# Fitting a minibinder to a bacterial molybdenum cofactor carrier

A loop phenylalanine, within reach of both a tryptophan and a leucine on the starting binder, was the landmark of this site on a bacterial molybdenum cofactor carrier. The binder was a helical miniprotein of 83 residues. Every structure and binding effect described here was predicted by computer, and none was measured.

Target sequence: MIRQIVSGGQTGVDRAALDFAIKHGIDYFGFIPRNRRAEDGRIPDTYTFLVETESYDYRVRTVKNLIYADGTLIIYRYLIGGTRLTYQKCKELGKPLYLIAINRDFDFLKEREKFNNWLKNHRVSILNVAGNRESEARGIYGVSFRLLEHLLLPLEPKDSR

Starting binder: QRSEREREESRRELERMLAWLALLEAALDNGQITTAEMRRALEPIEEHVRARGGDSDPELLEAAREEIERLRAKVDRLERQAQ

Modelled complex:
Amino acid sequence: MIRQIVSGGQTGVDRAALDFAIKHGIDYFGFIPRNRRAEDGRIPDTYTFLVETESYDYRVRTVKNLIYADGTLIIYRYLIGGTRLTYQKCKELGKPLYLIAINRDFDFLKEREKFNNWLKNHRVSILNVAGNRESEARGIYGVSFRLLEHLLLPLEPKDSR
Amino acid sequence: QRSEREREESRRELERMLAWLALLEAALDNGQITTAEMRRALEPIEEHVRARGGDSDPELLEAAREEIERLRAKVDRLERQAQ
Repeated sequence: MIRQIVSGGQTGVDRAALDFAIKHGIDYFGFIPRNRRAEDGRIPDTYTFLVETESYDYRVRTVKNLIYADGTLIIYRYLIGGTRLTYQKCKELGKPLYLIAINRDFDFLKEREKFNNWLKNHRVSILNVAGNRESEARGIYGVSFRLLEHLLLPLEPKDSR
Repeated sequence: QRSEREREESRRELERMLAWLALLEAALDNGQITTAEMRRALEPIEEHVRARGGDSDPELLEAAREEIERLRAKVDRLERQAQ
């Protein structure tokens, strides 16, 4: 169903999406700032399938990513900074948008059904994943990684490794 | 241990790179990336392919090299047409 995960390469939700894609053999892509800029320094070269824009401005790559993708998933604790920009631009441009606010009692099965219906209804096969950077919402990397596994992987029994 | 898994991993990586090149070309054709972005994206791919000599599948490796050169020529042509 999802053919490609798109990410801006930032810490937090962005990085979780890249690591999720790599761990599970899902193709990824992303526009990233010039010089592979992120809040933790330079985005590691191990994330090979990324395209630097000509701008150091995070906002330029954020807008290019959401335009490139079929739809955007925002995982967030706070709708601020680049996360708010993504939200606003998706609304402004009429791009399909799905929001997941992180809380303690998250019901993954219910959210999974709603999210997968959203993917079908909007024919989303290239999914942009955005949300808070780690400094804005500590711990969001791990939460986002596990959330993506619950949303996008089959529910079949675990392998016997 | 190292022989079979290493060969399969190298083959899979070359296949991923060929798929990535096809994706980049489609994005270029659809106006989703610029020729400058494409040129920048090709550089690390070419370096990666060049570093993969040795026991890799020689036909697949040559296909990747040829595709990279074809895409560079395409970018050069498009940039000239935009002048």

That phenylalanine was the target's F29. The binder's W20 lay against it and against F49 and V51, while the binder's first loop and second helix reached the target's F31, E54, K64 and Y68. All swaps were in the binder, and each mutant was built on and compared with the template, meaning the best design so far.

## 1. P to R at position 44

P44, in the second helix, had no lasting contact with the target. With arginine there, the complex was predicted to be more stable, and this mutant became the template.

R44 formed a salt bridge with the target's E52, despite lying near its R36 and R42, and the binder's R16 and M17 settled against F49. The new charge pair probably helped, as may removing a proline from a helix.

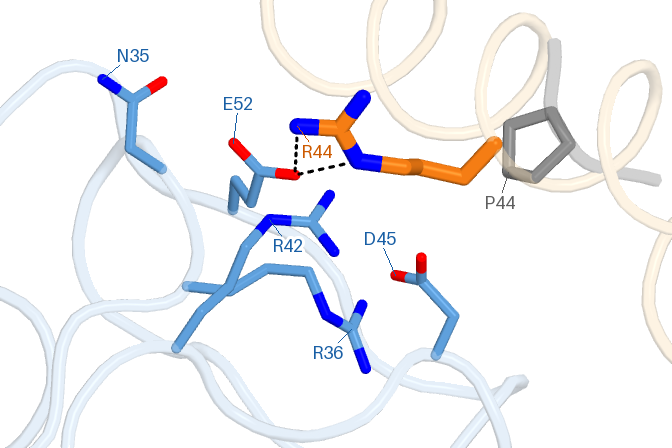
P to R at position 44 near the target's R36, R42 and E52, with the old side chain gray, the new one orange and target residues blue. Here and below, any dashes link polar atoms that lie close in one sampled model; the text goes by what most predictions agree on, which may be fewer bonds.

## 2. I to Y at position 33, E to V at position 37

The loop residue I33 rested on the target's F31. E37, in the second helix, touched F31 and V51 and paired with K64. Relative to the template, these swaps lowered the predicted affinity.

The binder sat differently, with Y33 on the target's F49 and V51, and V37 on T48 and F49. Losing the K64 salt bridge may have released the original pose, though neither swap was tested alone.

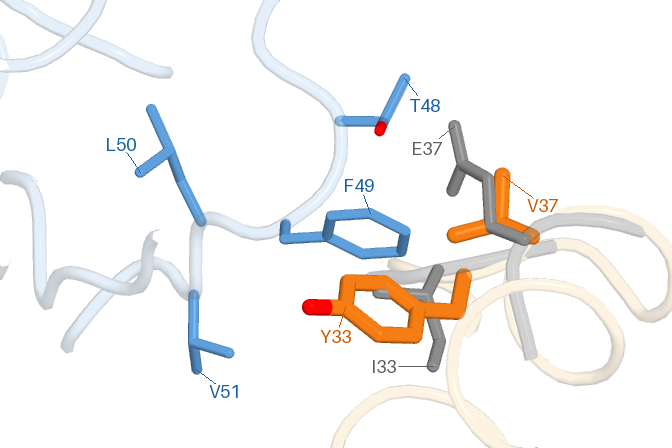
I to Y at position 33 and E to V at position 37 by the target's T48, F49 and V51, with the old binder laid onto the new pose.

## 3. R to W at position 44

The template's R44 was bridged to the target's E52. The tryptophan mutant was a worse binder in the model.

W44 leaned on the target's D45, and the binder's M17 came off F49. A bulky neutral ring seemed a poor substitute for a positive charge beside these acidic residues.

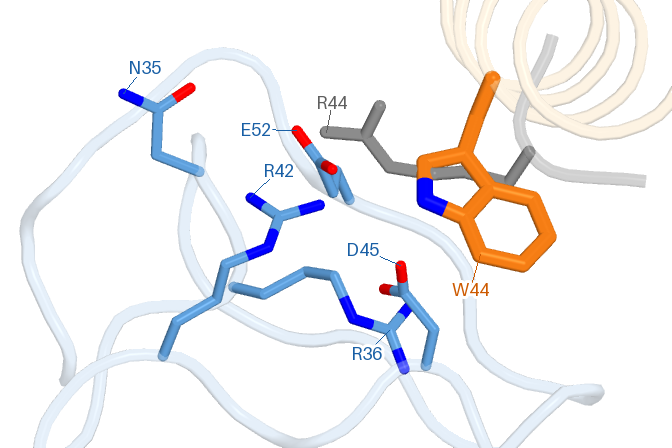
R to W at position 44 among the target's R42, D45 and E52.

## 4. A to S at position 36, R to M at position 44

In the second helix, A36 touched the target's E54 and R44 paired with E52. Together, the swaps appeared to compromise predicted binding.

S36 gained a hydrogen bond to E54, while M44 only grazed the target's R36. As with tryptophan, the missing charge at position 44 was a likely cause, although the serine could have contributed.

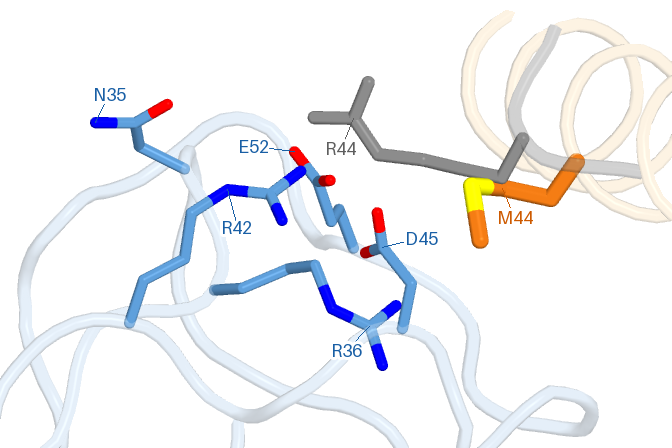
R to M at position 44 near the target's R36, D45 and E52.

## 5. R to V at position 16, E to A at position 37

R16, in the first helix, lay on the target's F49, and E37 contacted F31, V51 and K64. With both swaps in place, the computed complex was far less stable.

No reliable pose emerged, so there were no new contacts to read. Alanine could not pair with K64, and valine is a poor helix former, so either might have hurt.

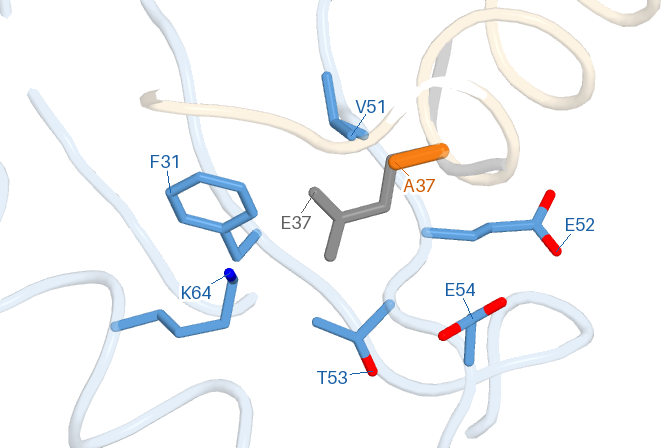
E to A at position 37 near the target's F31, V51 and K64, with the mutant laid onto the earlier design's pose.

## 6. A to R at position 19, W to Y at position 20

In the first helix, A19 had no regular partner, while W20 covered the target's F29, F49 and V51. This pair raised the predicted affinity greatly and gave the new template.

R19 formed a salt bridge with the target's D27, as did the binder's R16. Y20 kept the tryptophan's partners and added L50, including a hydrogen bond to its backbone. The binder's E13 met F49 and L23 met F29, while E37 left V51. Both charge pairing and a better-fitting ring were plausible reasons for the gain.

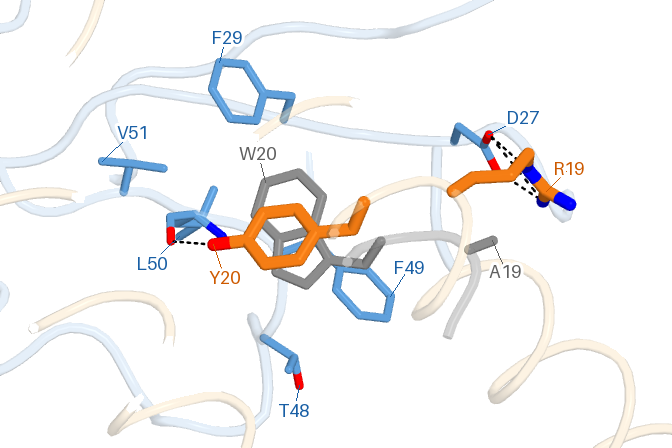
A to R at position 19 and W to Y at position 20 against the target's D27, F29, F49, L50 and V51.

## 7. A to W at position 41

A41, in the second helix, just brushed the target's V51. The tryptophan mutant was predicted to be a far worse binder than the template.

W41 pressed on V51 and the binder's L24 reached F29, but Y20 lost both L50 and V51. The large ring apparently crowded the tyrosine out of its place.

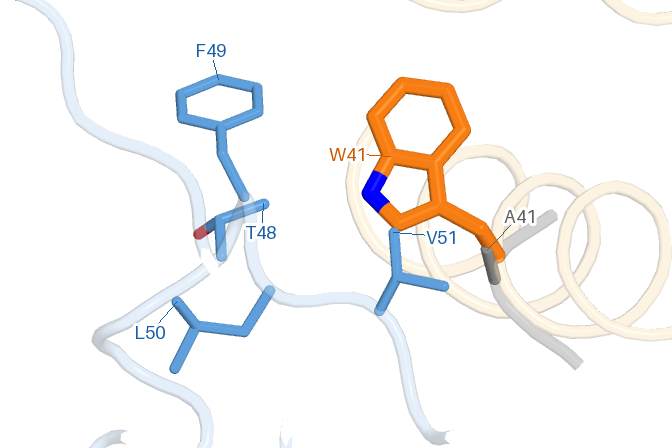
A to W at position 41 beside the target's F49, L50 and V51.

## 8. L to R at position 24, H to K at position 48

L24, in the first helix, lightly touched the target's F29 and V51, and H48, in the second, rested on T48. The swaps appeared to compromise modelled binding severely.

R24 lay on F29 and hydrogen-bonded to Y68, while K48 kept T48 and bonded to the backbone of D45. However, the binder's E13 left F49, R16 left D27, and Y20 lost its hydrogen bond. A charge beside the hydrophobic patch may have shifted the first helix, but the blame could not be divided.

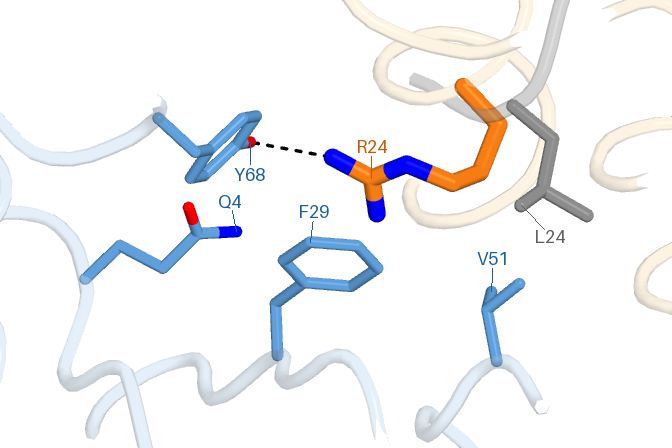
L to R at position 24 near the target's F29, V51 and Y68.

## 9. A to R at position 36, E to Y at position 37

A36 touched the target's E54. By now E37 lay against T53 and the similarly charged E54, hydrogen-bonded to the E54 backbone and paired with K64. With these swaps, the complex was expected to be far less stable.

The model found no convincing placement. Tyrosine could not replace the salt bridge, and two larger neighbors may also have been hard to accommodate.

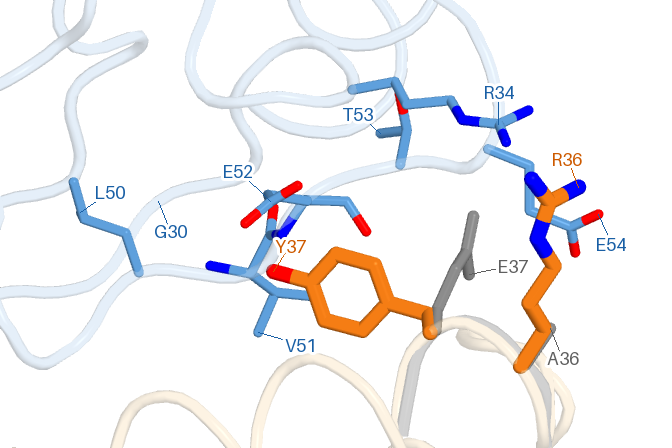
A to R at position 36 and E to Y at position 37 near the target's T53 and E54, with the mutant laid onto the earlier design's pose.

## 10. I to R at position 33, E to V at position 37

I33 sat on the target's F31, and E37 engaged T53, E54 and K64. Against the template, predicted affinity fell steeply.

The pose was again too uncertain to interpret. The mutant had both given up the glutamate and put a charge in place of a hydrophobic contact, and either could have mattered.

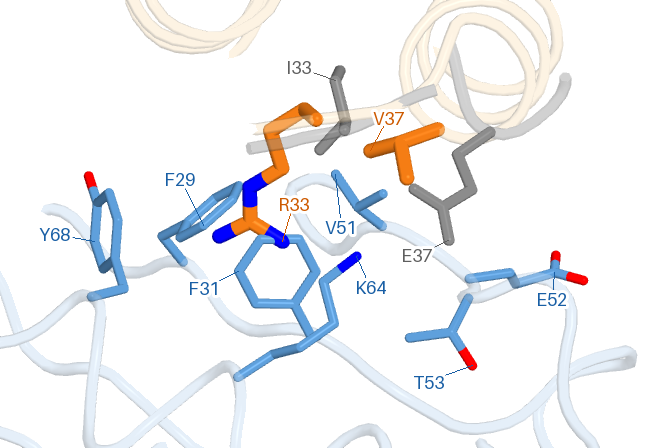
I to R at position 33 and E to V at position 37 near the target's F31, T53 and K64, with the mutant laid onto the earlier design's pose.

## 11. Y to F at position 20

Y20 contacted the target's F29, F49, L50 and V51 and hydrogen-bonded to the L50 backbone. The phenylalanine mutant was about as good a binder in the model, and the template stayed.

F20 kept the same packing without the hydrogen bond. The hydroxyl therefore seemed dispensable, pointing to ring fit, R19 or both as the source of mutant 6's gain.

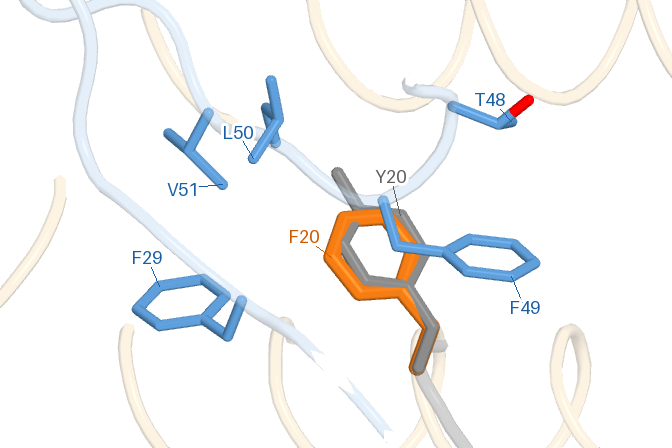
Y to F at position 20 among the target's F29, F49, L50 and V51.

## 12. R to K at position 44

R44 paired with the target's E52, close to its R36 and R42. Lysine appeared neutral for predicted binding and was not carried forward.

K44 paired with the target's D45 instead, and the binder's Y20 slipped off L50. Taken with the tryptophan and methionine mutants, this suggested that positive charge mattered more than the exact acidic partner.

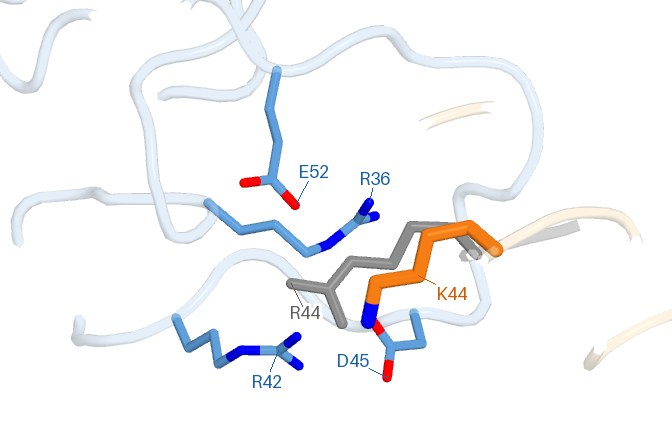
R to K at position 44 near the target's R42, D45 and E52.

## 13. L to K at position 23, A to Q at position 36

L23, in the first helix, rested on the target's F29, and A36 on E54. With both swaps, the computed complex was about as stable as before, so the template stayed.

K23 still lay along F29, reached Q4 and paired with D27, which the binder's R16 let go. Q36 remained on E54. Lysine's hydrocarbon stem probably stood in for leucine, while one salt bridge replaced another.

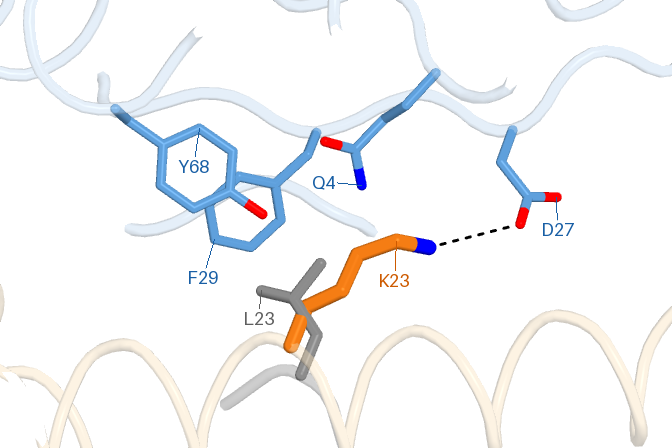
L to K at position 23 by the target's Q4, D27 and F29.

## 14. R to A at position 16, Q to M at position 32

R16 touched the target's F49 and paired with D27, while the loop residue Q32 made a backbone hydrogen bond with K64. These swaps raised the predicted affinity, and the mutant became the template.

M32 kept that bond and nestled against the target's F31, K64, I67 and Y68. A16 still touched F49, though the binder's E13 no longer did, and R40 gained a hydrogen bond to N35. Methionine plausibly suited this largely nonpolar patch, and alanine may have steadied the helix, but their effects were not separated.

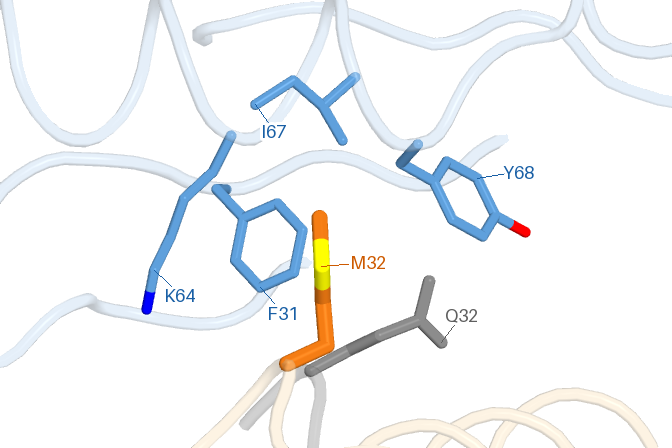
Q to M at position 32 against the target's F31, K64, I67 and Y68.

## 15. E to K at position 37

E37 still engaged the target's T53, E54 and K64. The lysine mutant was predicted to be a far worse binder.

The binder moved, with K37 pairing with the target's D105 and bonding to the F106 backbone. Reversing the charge beside K64 probably made the original pose unfavorable. This single swap supported the idea that losing E37 had hurt the earlier double mutants.

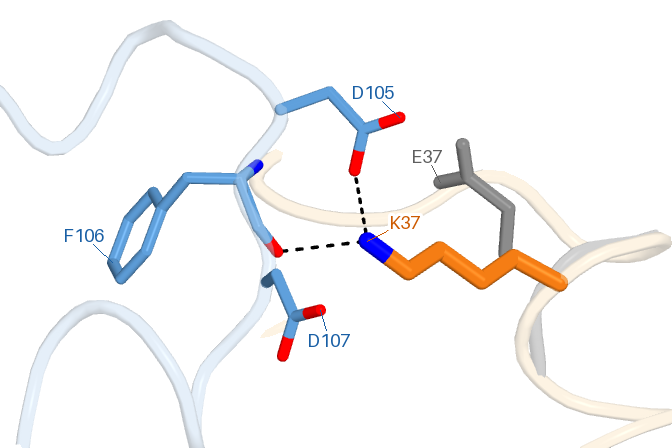
E to K at position 37 by the target's D105 and F106, with the old binder laid onto the new pose.

## 16. R to T at position 40, E to R at position 47

In the second helix, R40 hydrogen-bonded to the target's N35 and paired with E52, while E47 had no consistent contact. The swaps appeared roughly neutral in the prediction and were not kept.

T40 only skimmed E52, and R47 found no partner. The binder's R44 also lost its E52 bridge, and M32 left I67. The contacts did not explain why these losses cost so little.

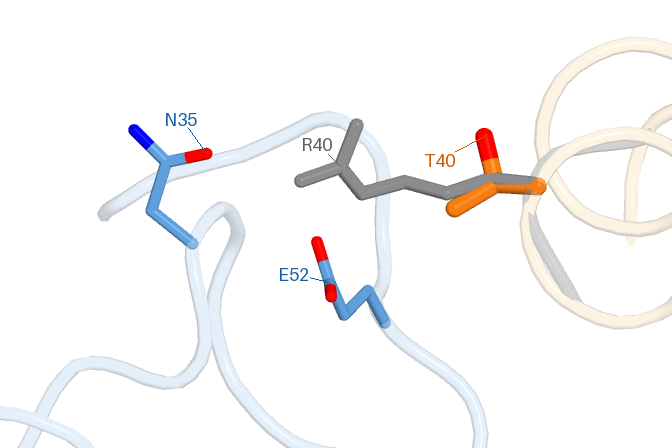
R to T at position 40 near the target's N35 and E52.

## 17. R to Q at position 65

R65, in the third helix, had no stable contact with the target. With glutamine, the complex was predicted to be about as stable as before, and the template stayed.

Q65 likewise made no contact, as expected away from the interface. The binder's M32 came off the target's I67, apparently at little cost.

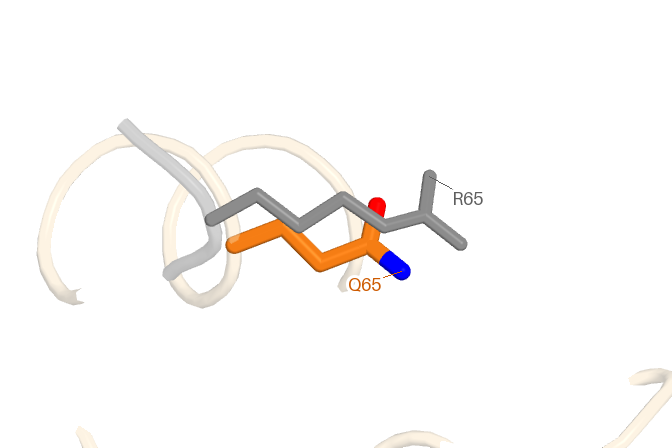
R to Q at position 65, with no target residue close enough to draw.

## The final design and what the target wants

Mutant 14 was the best overall, with a confidently modelled interface and far better predicted binding than the start. It carried R to A at position 16, A to R at 19, W to Y at 20, Q to M at 32 and P to R at 44.

Final binder: QRSEREREESRRELEAMLRYLALLEAALDNGMITTAEMRRALERIEEHVRARGGDSDPELLEAAREEIERLRAKVDRLERQAQ

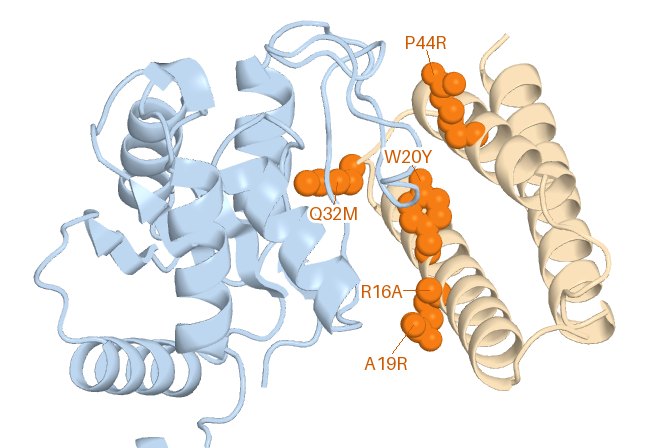
The final complex, with the target pale blue, the binder pale orange and side chains that differ from the start as orange spheres.

The predictions favored two hydrophobic anchors. One was tyrosine or phenylalanine at binder position 20, against the target's F29, F49 and V51. The other was the loop with M32 and I33 at the target's F31, although neither residue was tested alone. Around these, the models favored glutamate at position 37 facing K64, arginine or lysine at 44 near D45 and E52, and probably a positive residue at 19 facing D27. Positions 23, 36, 40, 47 and 65 tolerated some change.

The computed results argued against replacing E37, since every such mutant fared worse and shifted or lost its pose. They also disfavored bulk at position 41, large neutral side chains at 44, and the combination of positive charges at 24 and 48.